# Redesigning a minibinder against an Arc-like DNA binding domain-containing protein

Our target, an Arc-like DNA binding domain-containing protein from Pseudomonadota: MMKTERIEFVAPPGLKSRLKMEAAKSKMSVGELIRQRFEPNDDELELARLTSALRESTTEARRGLTRVVNEIAELVADLRSRRAEAGR

Our starting design, a 90-residue minibinder: MAKKKKKKKDDDDDERTLELAEEILEFIDKWEDFEDKLEEGGGSDDDIRELMKLFELVAELVNDEEYTDPPVRKFFKDMRKVFKKWRRKR

Predicted starting complex, target first:
Amino acid sequence: MMKTERIEFVAPPGLKSRLKMEAAKSKMSVGELIRQRFEPNDDELELARLTSALRESTTEARRGLTRVVNEIAELVADLRSRRAEAGR
Amino acid sequence: MAKKKKKKKDDDDDERTLELAEEILEFIDKWEDFEDKLEEGGGSDDDIRELMKLFELVAELVNDEEYTDPPVRKFFKDMRKVFKKWRRKR
């Protein structure tokens, strides 16, 4: 993915200077600034993909976590019952 | 006296255990809300930080591979990747 293409356009007065200033403020080139605004960055794309994949599994995770919660509640109830019997 | 003190300690431990179980359900609820925010283009750093705190607590509770279903373990593994991406973004 190393091929680039040149884009040329006519801009109102002052726009070129503002773009250069904004890019310098952000420590990047004008091209990088434009690409950042109009292309999702790699992290945003990967985050969207990970979240989409997780959404598919979230329902199953809720079921599994609900089972864990129910098992914890049953364990506590069982421990309370056994402690009451031991206390005679 | 010792028997009475032990009973109170057992009751306090039981209540804390039940509170931890409720935090598991709170975590999944908040995660589902966060997923909705992400699809809408939202989500804040404060949201993800709060989720990270709950995630670490819940992950410790359910990280016993002998007692946790594989889908739950995979879910937590994938969530760790999401949190790692948010940290790198900063």
């Amino acid at each position: 993915m190393m091929k680039t293409e040149r884009i040329e356009f006519v801009a109102p007065p002052g726009l070129k200077s503002r773009l250069k200033m904004e890019a310098a403020k952000s420590k990047m080139s004008v091209g990088e600034l434009i690409r950042q605004r109009f292309e999702p960055n790699d992290d945003e794309l990967e985050l969207a993909r990970l979240t989409s994949a997780l959404r598919e599994s979230t329902t199953e995770a809720r079921r599994g976590l609900t089972r864990v919660v129910n098992e914890i509640a049953e364990l506590v109830a069982d421990l309370r019952s056994r402690r009451a019997e031991a206390g005679r | 006296m010792a028997k009475k003190k032990k009973k109170k300690k057992d009751d306090d431990d039981d209540e804390r255990t039940l509170e931890l179980a409720e935090e598991i359900l709170e975590f999944i609820d908040k995660w589902e809300d966060f997923e909705d925010k992400l699809e809408e283009g939202g989500g804040s750093d404060d949201d993800i930080r709060e989720l990270m705190k709950l995630f670490e607590l819940v992950a410790e509770l359910v990280n016993d591979e002998e007692y946790t279903d594989p889908p739950v373990r995979k879910f937590f593994k994938d969530m760790r990747k999401v949190f790692k991406k948010w940290r790198r973004k900063r």

The site is a long helical stretch of the target, from about Asp43 to Arg83. Down it runs a hydrophobic stripe of Leu47, Leu50, Leu54, Leu65, Val69, Ile72 and Val76, flanked by Arg55, Arg62, Arg80 and Arg83. The binder lays its first and third helices along this stripe.

The structures we discuss are predictions, and every change in binding is computed from them, not measured. Each variant is made from the current lead, initially the starting design.

## D10N + E15A + D78E

We begin with three binder acids. On helix 1, Asp10 and Glu15 form salt bridges with target Arg83 and Arg80, respectively; on helix 3, Asp78 rests against target Leu54.

Computed binding is essentially unchanged, so we keep the starting design. Asn10 still touches target Arg83 and Glu78 still meets Leu54, but both salt bridges are gone. They may contribute little, as is common for exposed charge pairs competing with water.

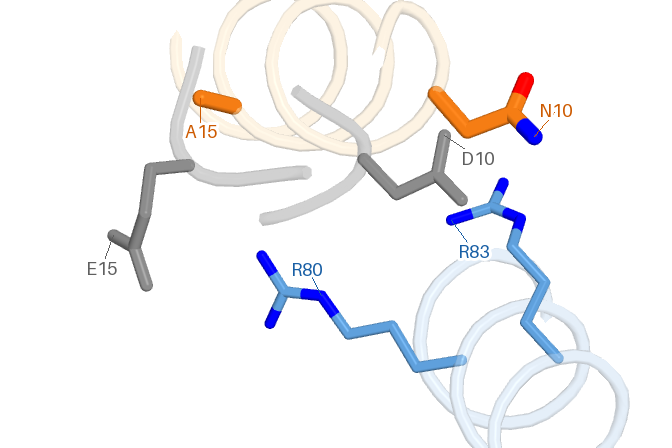
D10N and E15A near target Arg80 and Arg83, with old side chains gray, new ones orange and target residues blue. These views use one predicted model apiece and draw its polar contacts as dashes; the description keeps to bonds found in a majority of the models.

## D10N + D14L + F75N

Binder Asp10 pairs with target Arg83, while Asp14 touches Val76 and pairs with Arg80 and Arg83. Over on helix 3, Phe75 covers target Leu54, Thr58 and Ala61.

This variant underperforms in silico. It has no reliable docking arrangement, so we can only suspect a cause: a small, polar asparagine is unlikely to replace the packing of an aromatic ring.

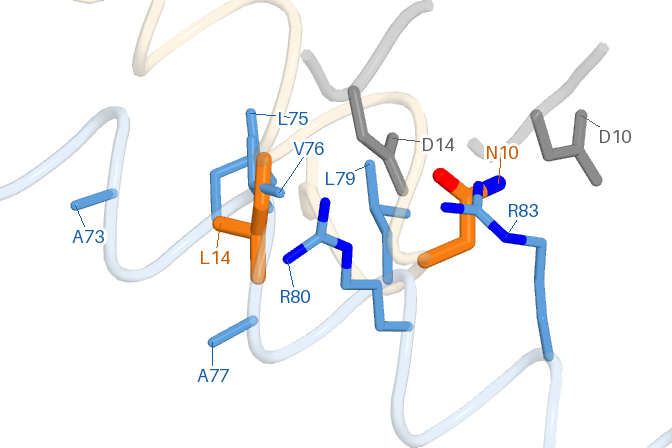
D14L and D10N laid onto the earlier design's pose, near target Val76, Arg80 and Arg83.

## L18W + A21H + L38M

Along binder helix 1, Leu18 contacts target Ala73 and Val76, Ala21 faces Val69 and Ile72, and Leu38 meets Thr51.

The result is a large predicted loss, and the binder's placement becomes uncertain. Tryptophan and histidine add bulk one turn apart, which could hold the helices away from each other.

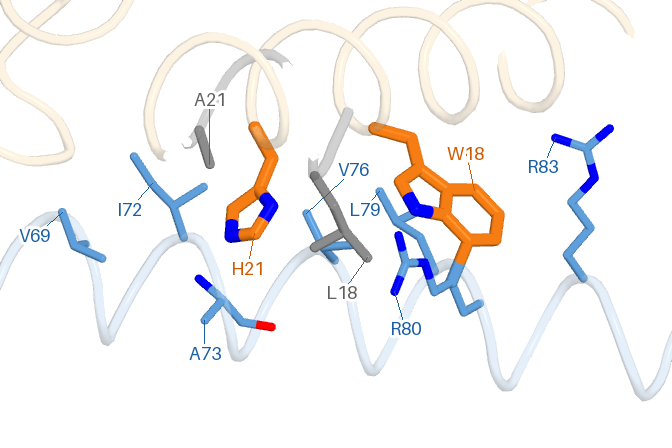
A21H and L18W, with target residues including Val69, Ile72, Ala73 and Val76.

## M1L + E15L

Met1, at the binder's tip, has no lasting target contact. Glu15 supplies a salt bridge to target Arg80.

Computed binding goes up, and this becomes the current lead. Neither leucine steadily touches the target, but the binder shifts: Thr17 gains target Ile72, and Leu18 gains Val69 and Ile72, while Asp10 leaves Arg83 and Asp14 leaves Val76. Better seating on the stripe may explain the gain, though the contacts don't reveal which mutation causes it.

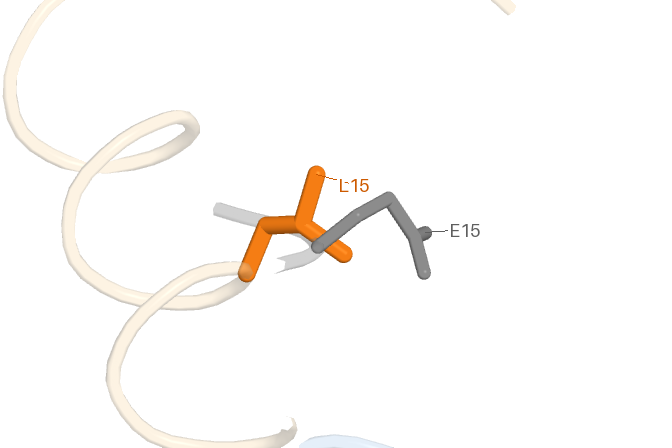
E15L, with the old binder laid onto the new pose and no target residue close enough to draw.

## A21V + I24Y + I28L

In the middle of helix 1, binder Ala21 now only grazes target Leu65 and Val69. Ile24 sits against target Leu65, and Ile28 against Thr58.

The variant is predicted to bind much more weakly, with no dependable pose. Larger side chains at 21 and 24 plausibly crowd the interface, however well their hydrophobic surfaces might seem to suit it.

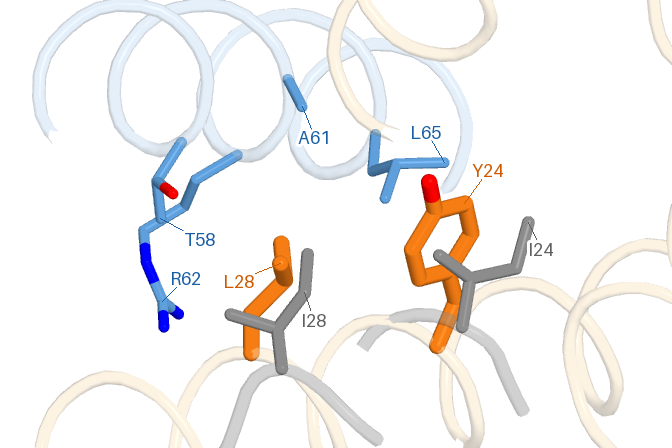
I28L and I24Y beside target Thr58, Ala61, Arg62 and Leu65.

## D78I + K85W

Turn to helix 3. Binder Asp78 touches target Leu54 and hydrogen-bonds to Ser57. Lys85 pairs with target Asp43 and lies across Glu46, Leu47 and Leu50.

Here we get a predicted loss. Ile78 contacts target Ala53 and Leu54, and Trp85 reaches Leu47 and the Asp43 backbone, but the old hydrogen bond and salt bridge disappear. Binder Val82 and Trp86 also lose contacts, suggesting that the newcomers disturb their neighbours.

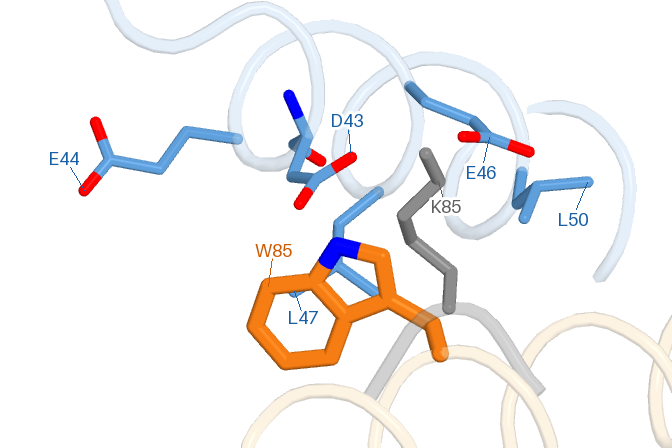
K85W among target Asp43, Glu46, Leu47 and Leu50.

## L18G + R88K + K89A

Binder Leu18 lies on target Val69 and Ile72. At the end of helix 3, Arg88 has no steady partner, and Lys89 touches target Leu47.

Computed binding goes down sharply, and the complex is poorly defined. Glycine is the natural suspect, since it both removes a packing side chain and tends to destabilize a helix.

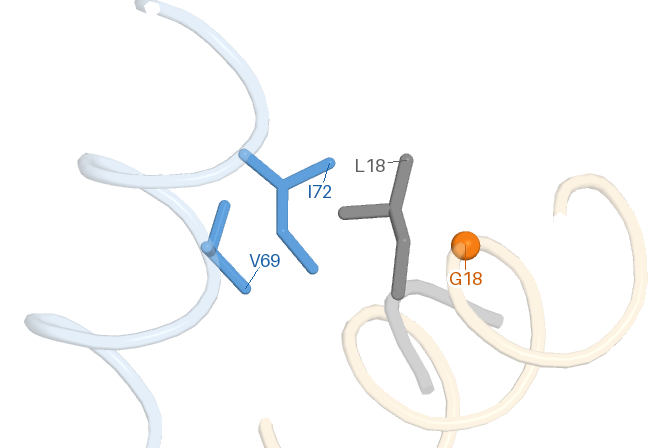
L18G laid onto the earlier design's pose, opposite target Val69 and Ile72.

## L1Y + E32D

The binder's terminal Leu1 makes no regular contact, whereas Glu32, on helix 1, forms a salt bridge with target Arg62.

This pair underperforms in silico by a wide margin, leaving no trustworthy contacts to inspect. Aspartate keeps the charge but is shorter and less comfortable in a helix. That could matter here, although we cannot exclude an effect of the tyrosine.

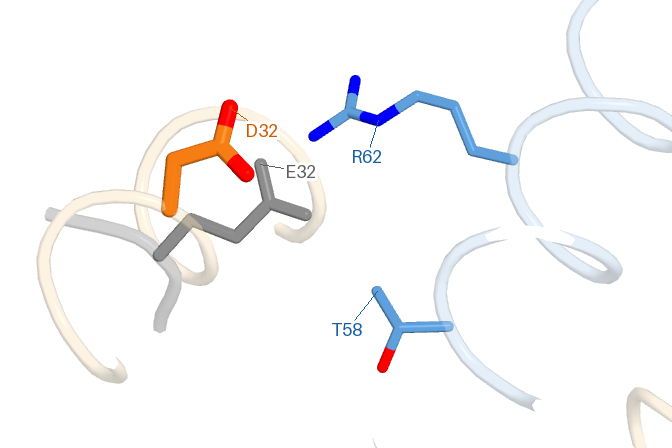
E32D laid onto the earlier design's pose, near target Thr58 and Arg62.

## F75N + W86Y + K89A

These mutations all fall on binder helix 3, where Phe75 spans target Leu54, Thr58 and Ala61, and Trp86 and Lys89 share Leu47.

We see a large predicted loss, with no convincing placement of the binder. Every side chain shrinks, probably weakening the helix's hold on two patches at once.

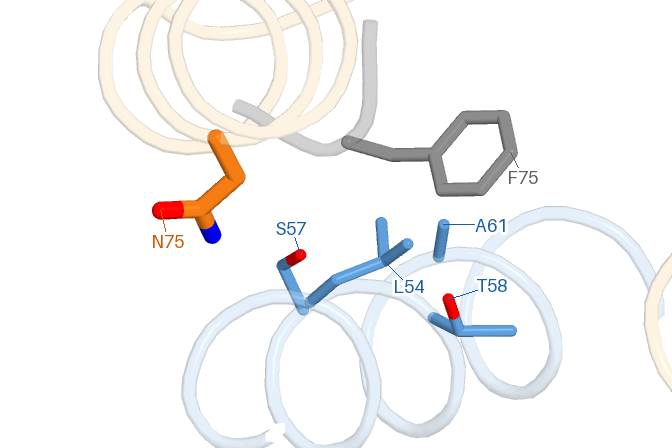
F75N laid onto the earlier design's pose, facing target Leu54, Ser57, Thr58 and Ala61.

## E32F + F75Q + K89R

Recall that binder Glu32 pairs with target Arg62, Phe75 covers the patch around Thr58, and Lys89 leans on Leu47.

Computed binding goes down steeply, and the pose is again unresolved. A likely reading is a double mismatch: a ring replaces the acid beside an arginine, while an amide replaces the ring on a largely nonpolar patch.

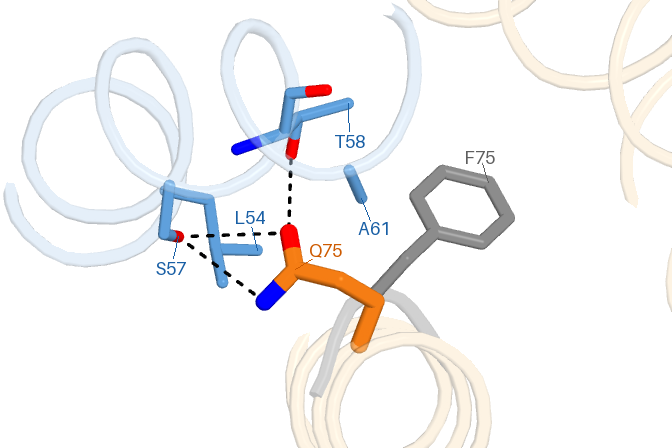
F75Q with target Leu54, Ser57, Thr58 and Ala61.

## L18K + K85A + R88K

Binder Leu18 contacts target Val69 and Ile72. Lys85 pairs with target Asp43 and touches Glu46, Leu47 and Leu50, while binder Arg88 is unengaged.

The variant outperforms the current lead in silico and takes its place. Lys18 keeps both contacts, presumably through the hydrocarbon stem that glycine lacks. Ala85 retains target Leu47, and Lys88 takes over the Asp43 salt bridge. That handover may improve the fit, but no mutation is tested alone.

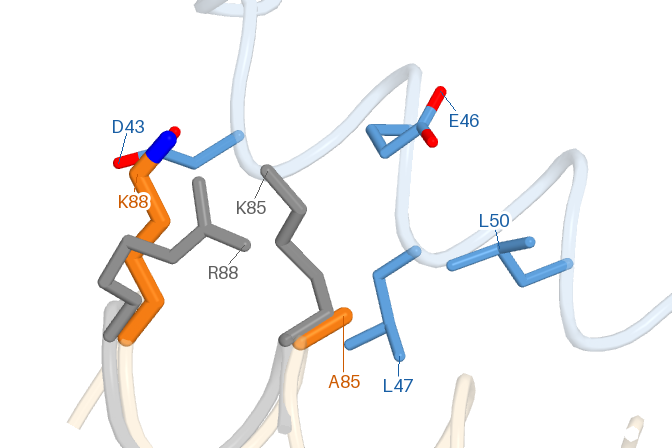
K85A and R88K near target Asp43, Glu46, Leu47 and Leu50.

## A2S + D11E + D14L

Ala2, in the binder's opening loop, has no stable contact. On helix 1, Asp11 pairs with target Arg83, and Asp14 now just brushes Ile72 and Leu75.

This design is predicted to bind more tightly, and we carry all three mutations forward. Glu11 touches target Val76 and bridges to both Arg80 and Arg83, while Leu14 nestles against Ile72, Leu75 and Val76. The likely logic is a longer acid for the arginines and a hydrophobic side chain for the stripe.

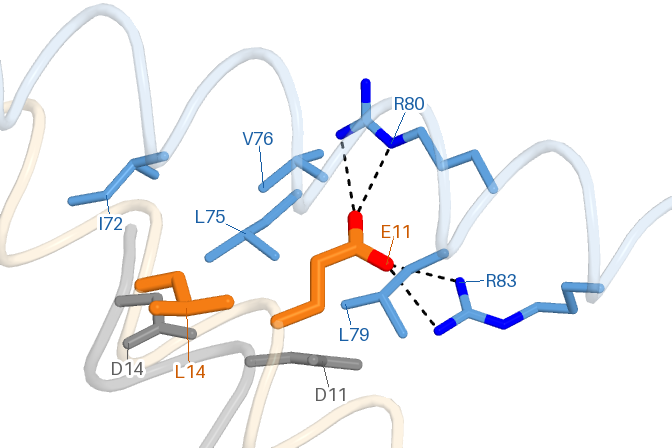
D11E and D14L with target Ile72, Leu75, Val76, Arg80 and Arg83.

## D69Y + F75N

Binder Asp69 sits in a loop, now without a steady partner. Phe75 still covers target Leu54, Thr58 and Ala61.

The outcome is a predicted loss. Tyr69 finds target Gly64, and Asn75 hydrogen-bonds to Ser57 and Thr58 but gives up Leu54. Binder Ile28 also leaves target Thr58. Apparently the new hydrogen bonds do not repay the lost packing.

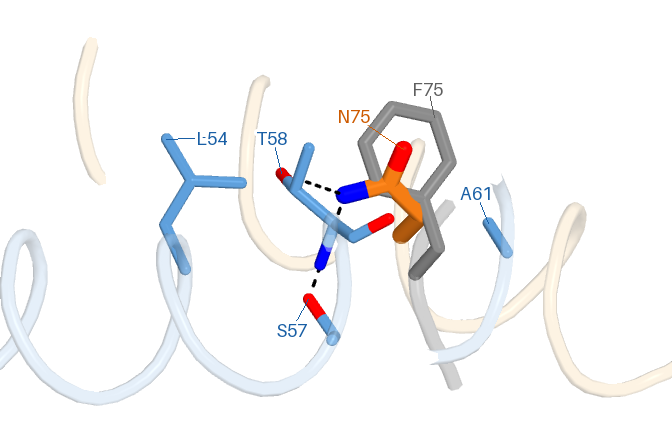
F75N beside target Leu54, Ser57, Thr58 and Ala61.

## K5V + D45A + K89A

Neither Lys5, in the binder's opening loop, nor Asp45, on helix 2, consistently meets the target. Lys89 touches target Glu44 and Leu47.

Computed binding holds about level, and the current lead stays. Ala89 touches target Asp43 instead, and the other two remain unengaged. Lys89 looks dispensable, so the earlier losses involving K89A probably arise from its companions.

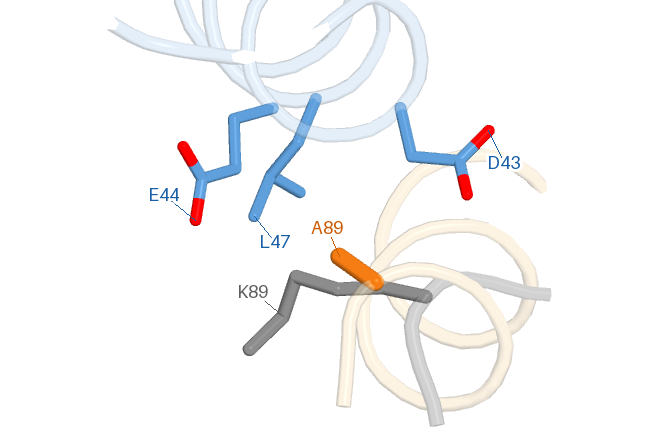
K89A near target Asp43, Glu44 and Leu47.

## K5V + I24Q + M79Q

The same loop mutation now comes with changes to binder Ile24, which contacts target Leu65, and Met79, which reaches from helix 3 to target Leu54.

This combination is predicted to bind more weakly. Val5 stays free, and both glutamines still touch their leucines. Notice that keeping a contact need not preserve its value: an amide pressed against leucine probably sheds water without gaining a hydrogen bond.

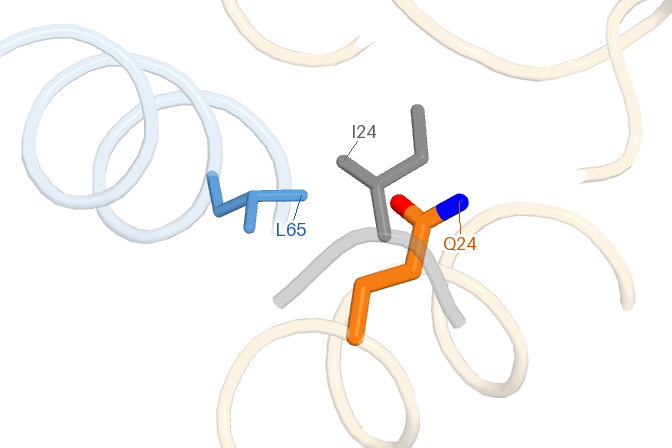
I24Q against target Leu65.

## D69Y + R90N

Binder Asp69 and the terminal Arg90 both lie outside the helices, with no persistent target contacts.

The prediction is effectively a tie, and we keep neither mutation. Tyr69 again meets target Gly64, to no evident benefit, and Asn90 finds no partner. This points to F75N as the source of the loss in D69Y + F75N.

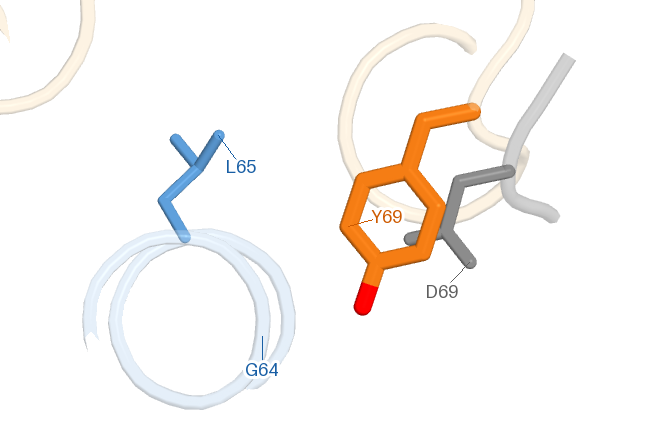
D69Y near target Gly64 and Leu65.

## T17V + E35Q + M79A

On binder helix 1, Thr17 touches target Ile72 and Glu35 pairs with Arg55. On helix 3, Met79 rests on target Leu54.

Computed binding goes down. Val17 and Ala79 keep their partners, while Gln35 trades the salt bridge for packing against target Leu54 and Arg55 and a hydrogen bond to Thr58. Since binder Asp36 picks up Arg55, thinner coverage of Leu54 by alanine may be the greater cost.

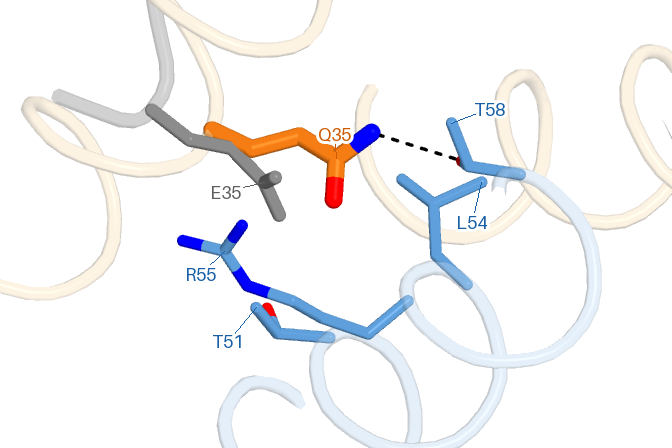
E35Q among target Thr51, Leu54, Arg55 and Thr58.

## I28W + K81L + V82T

Binder Ile28 meets target Thr58. On helix 3, Lys81 touches target Leu50, and Val82 contacts Leu50 and Leu54.

The predicted loss is large. Yet Trp28 spreads over target Thr58, Ala61, Arg62 and Leu65, Leu81 keeps Leu50, and Thr82 hydrogen-bonds to the Leu50 backbone. Look next door, though: binder Trp31 and Met79 lose target Leu54, and Glu32 loses its bridge to Arg62. The bulky ring may displace more useful interactions than it creates.

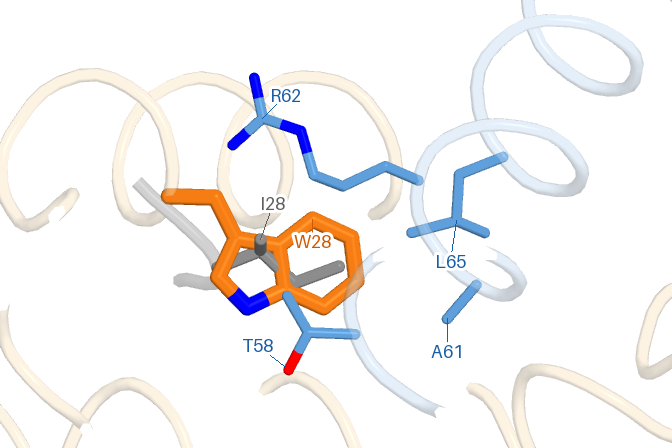
I28W near target Thr58, Ala61, Arg62 and Leu65, with the old binder laid onto the new pose.

## K6M + F75T + V82W

Lys6 is unengaged in the binder's opening loop. Phe75 covers target Leu54, Thr58 and Ala61, and Val82 fits against Leu50 and Leu54.

The variant heavily underperforms in silico. The binder shifts, bringing Thr75 to target Leu50 and Leu54, Trp82 to Asp43, Glu46 and Leu47, and Met6 to Leu79. Binder Val72 loses target Leu65. Exchanging large and small side chains seems to put helix 3 out of register.

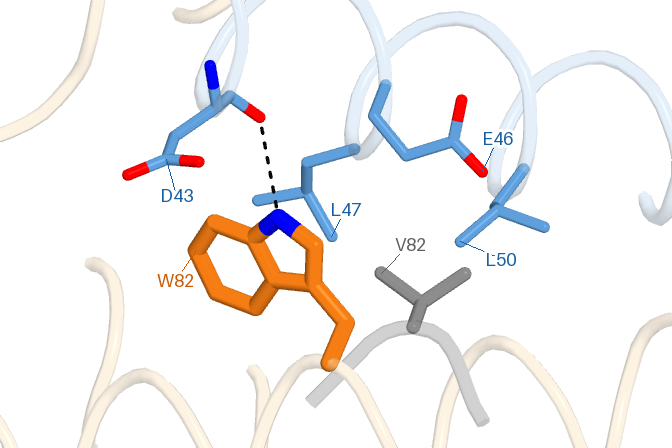
V82W near target Asp43, Glu46, Leu47 and Leu50, with the old binder laid onto the new pose.

## What this target asks of a binder

The best design carries M1L + A2S + D11E + D14L + E15L + L18K + K85A + R88K and is predicted to bind far more tightly than the start, with a confidently modelled interface.

Here is its sequence: LSKKKKKKKDEDDLLRTKELAEEILEFIDKWEDFEDKLEEGGGSDDDIRELMKLFELVAELVNDEEYTDPPVRKFFKDMRKVFKAWRKKR

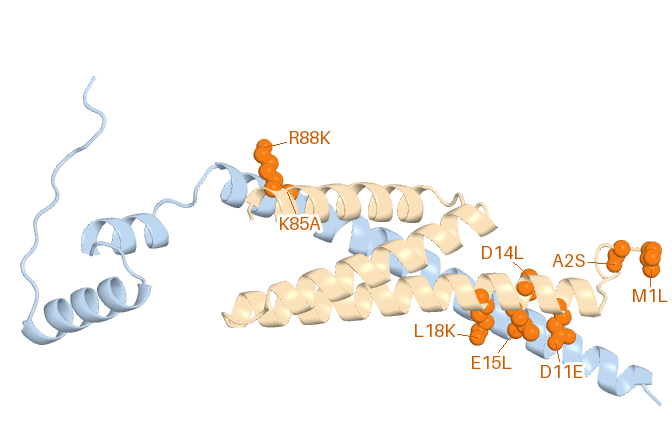
The final complex, with the target pale blue, the binder pale orange and side chains that differ from the start as orange spheres.

The predictions favor continuous, well-fitted coverage of the hydrophobic stripe, although grouped mutations make each position's role an inference. On binder helix 3, the clearest case is aromatic Phe75 over target Leu54, Thr58 and Ala61: every variant replacing it loses computed binding. Nonpolar Met79, compact Val82 and Trp86 continue that coverage toward target Leu47.

On binder helix 1, they favor leucine at 14, a side chain with a hydrocarbon stem at 18, small Ala21, and isoleucines at 24 and 28. Along the edge, Glu11, Glu32 and Glu35 have the charge and reach to meet the target's arginines.

They disfavor glycine within the contact helix, polar replacements on the stripe, and extra bulk where the helices already meet. Against this target, a new contact seems worth having only if it spares the packing around it.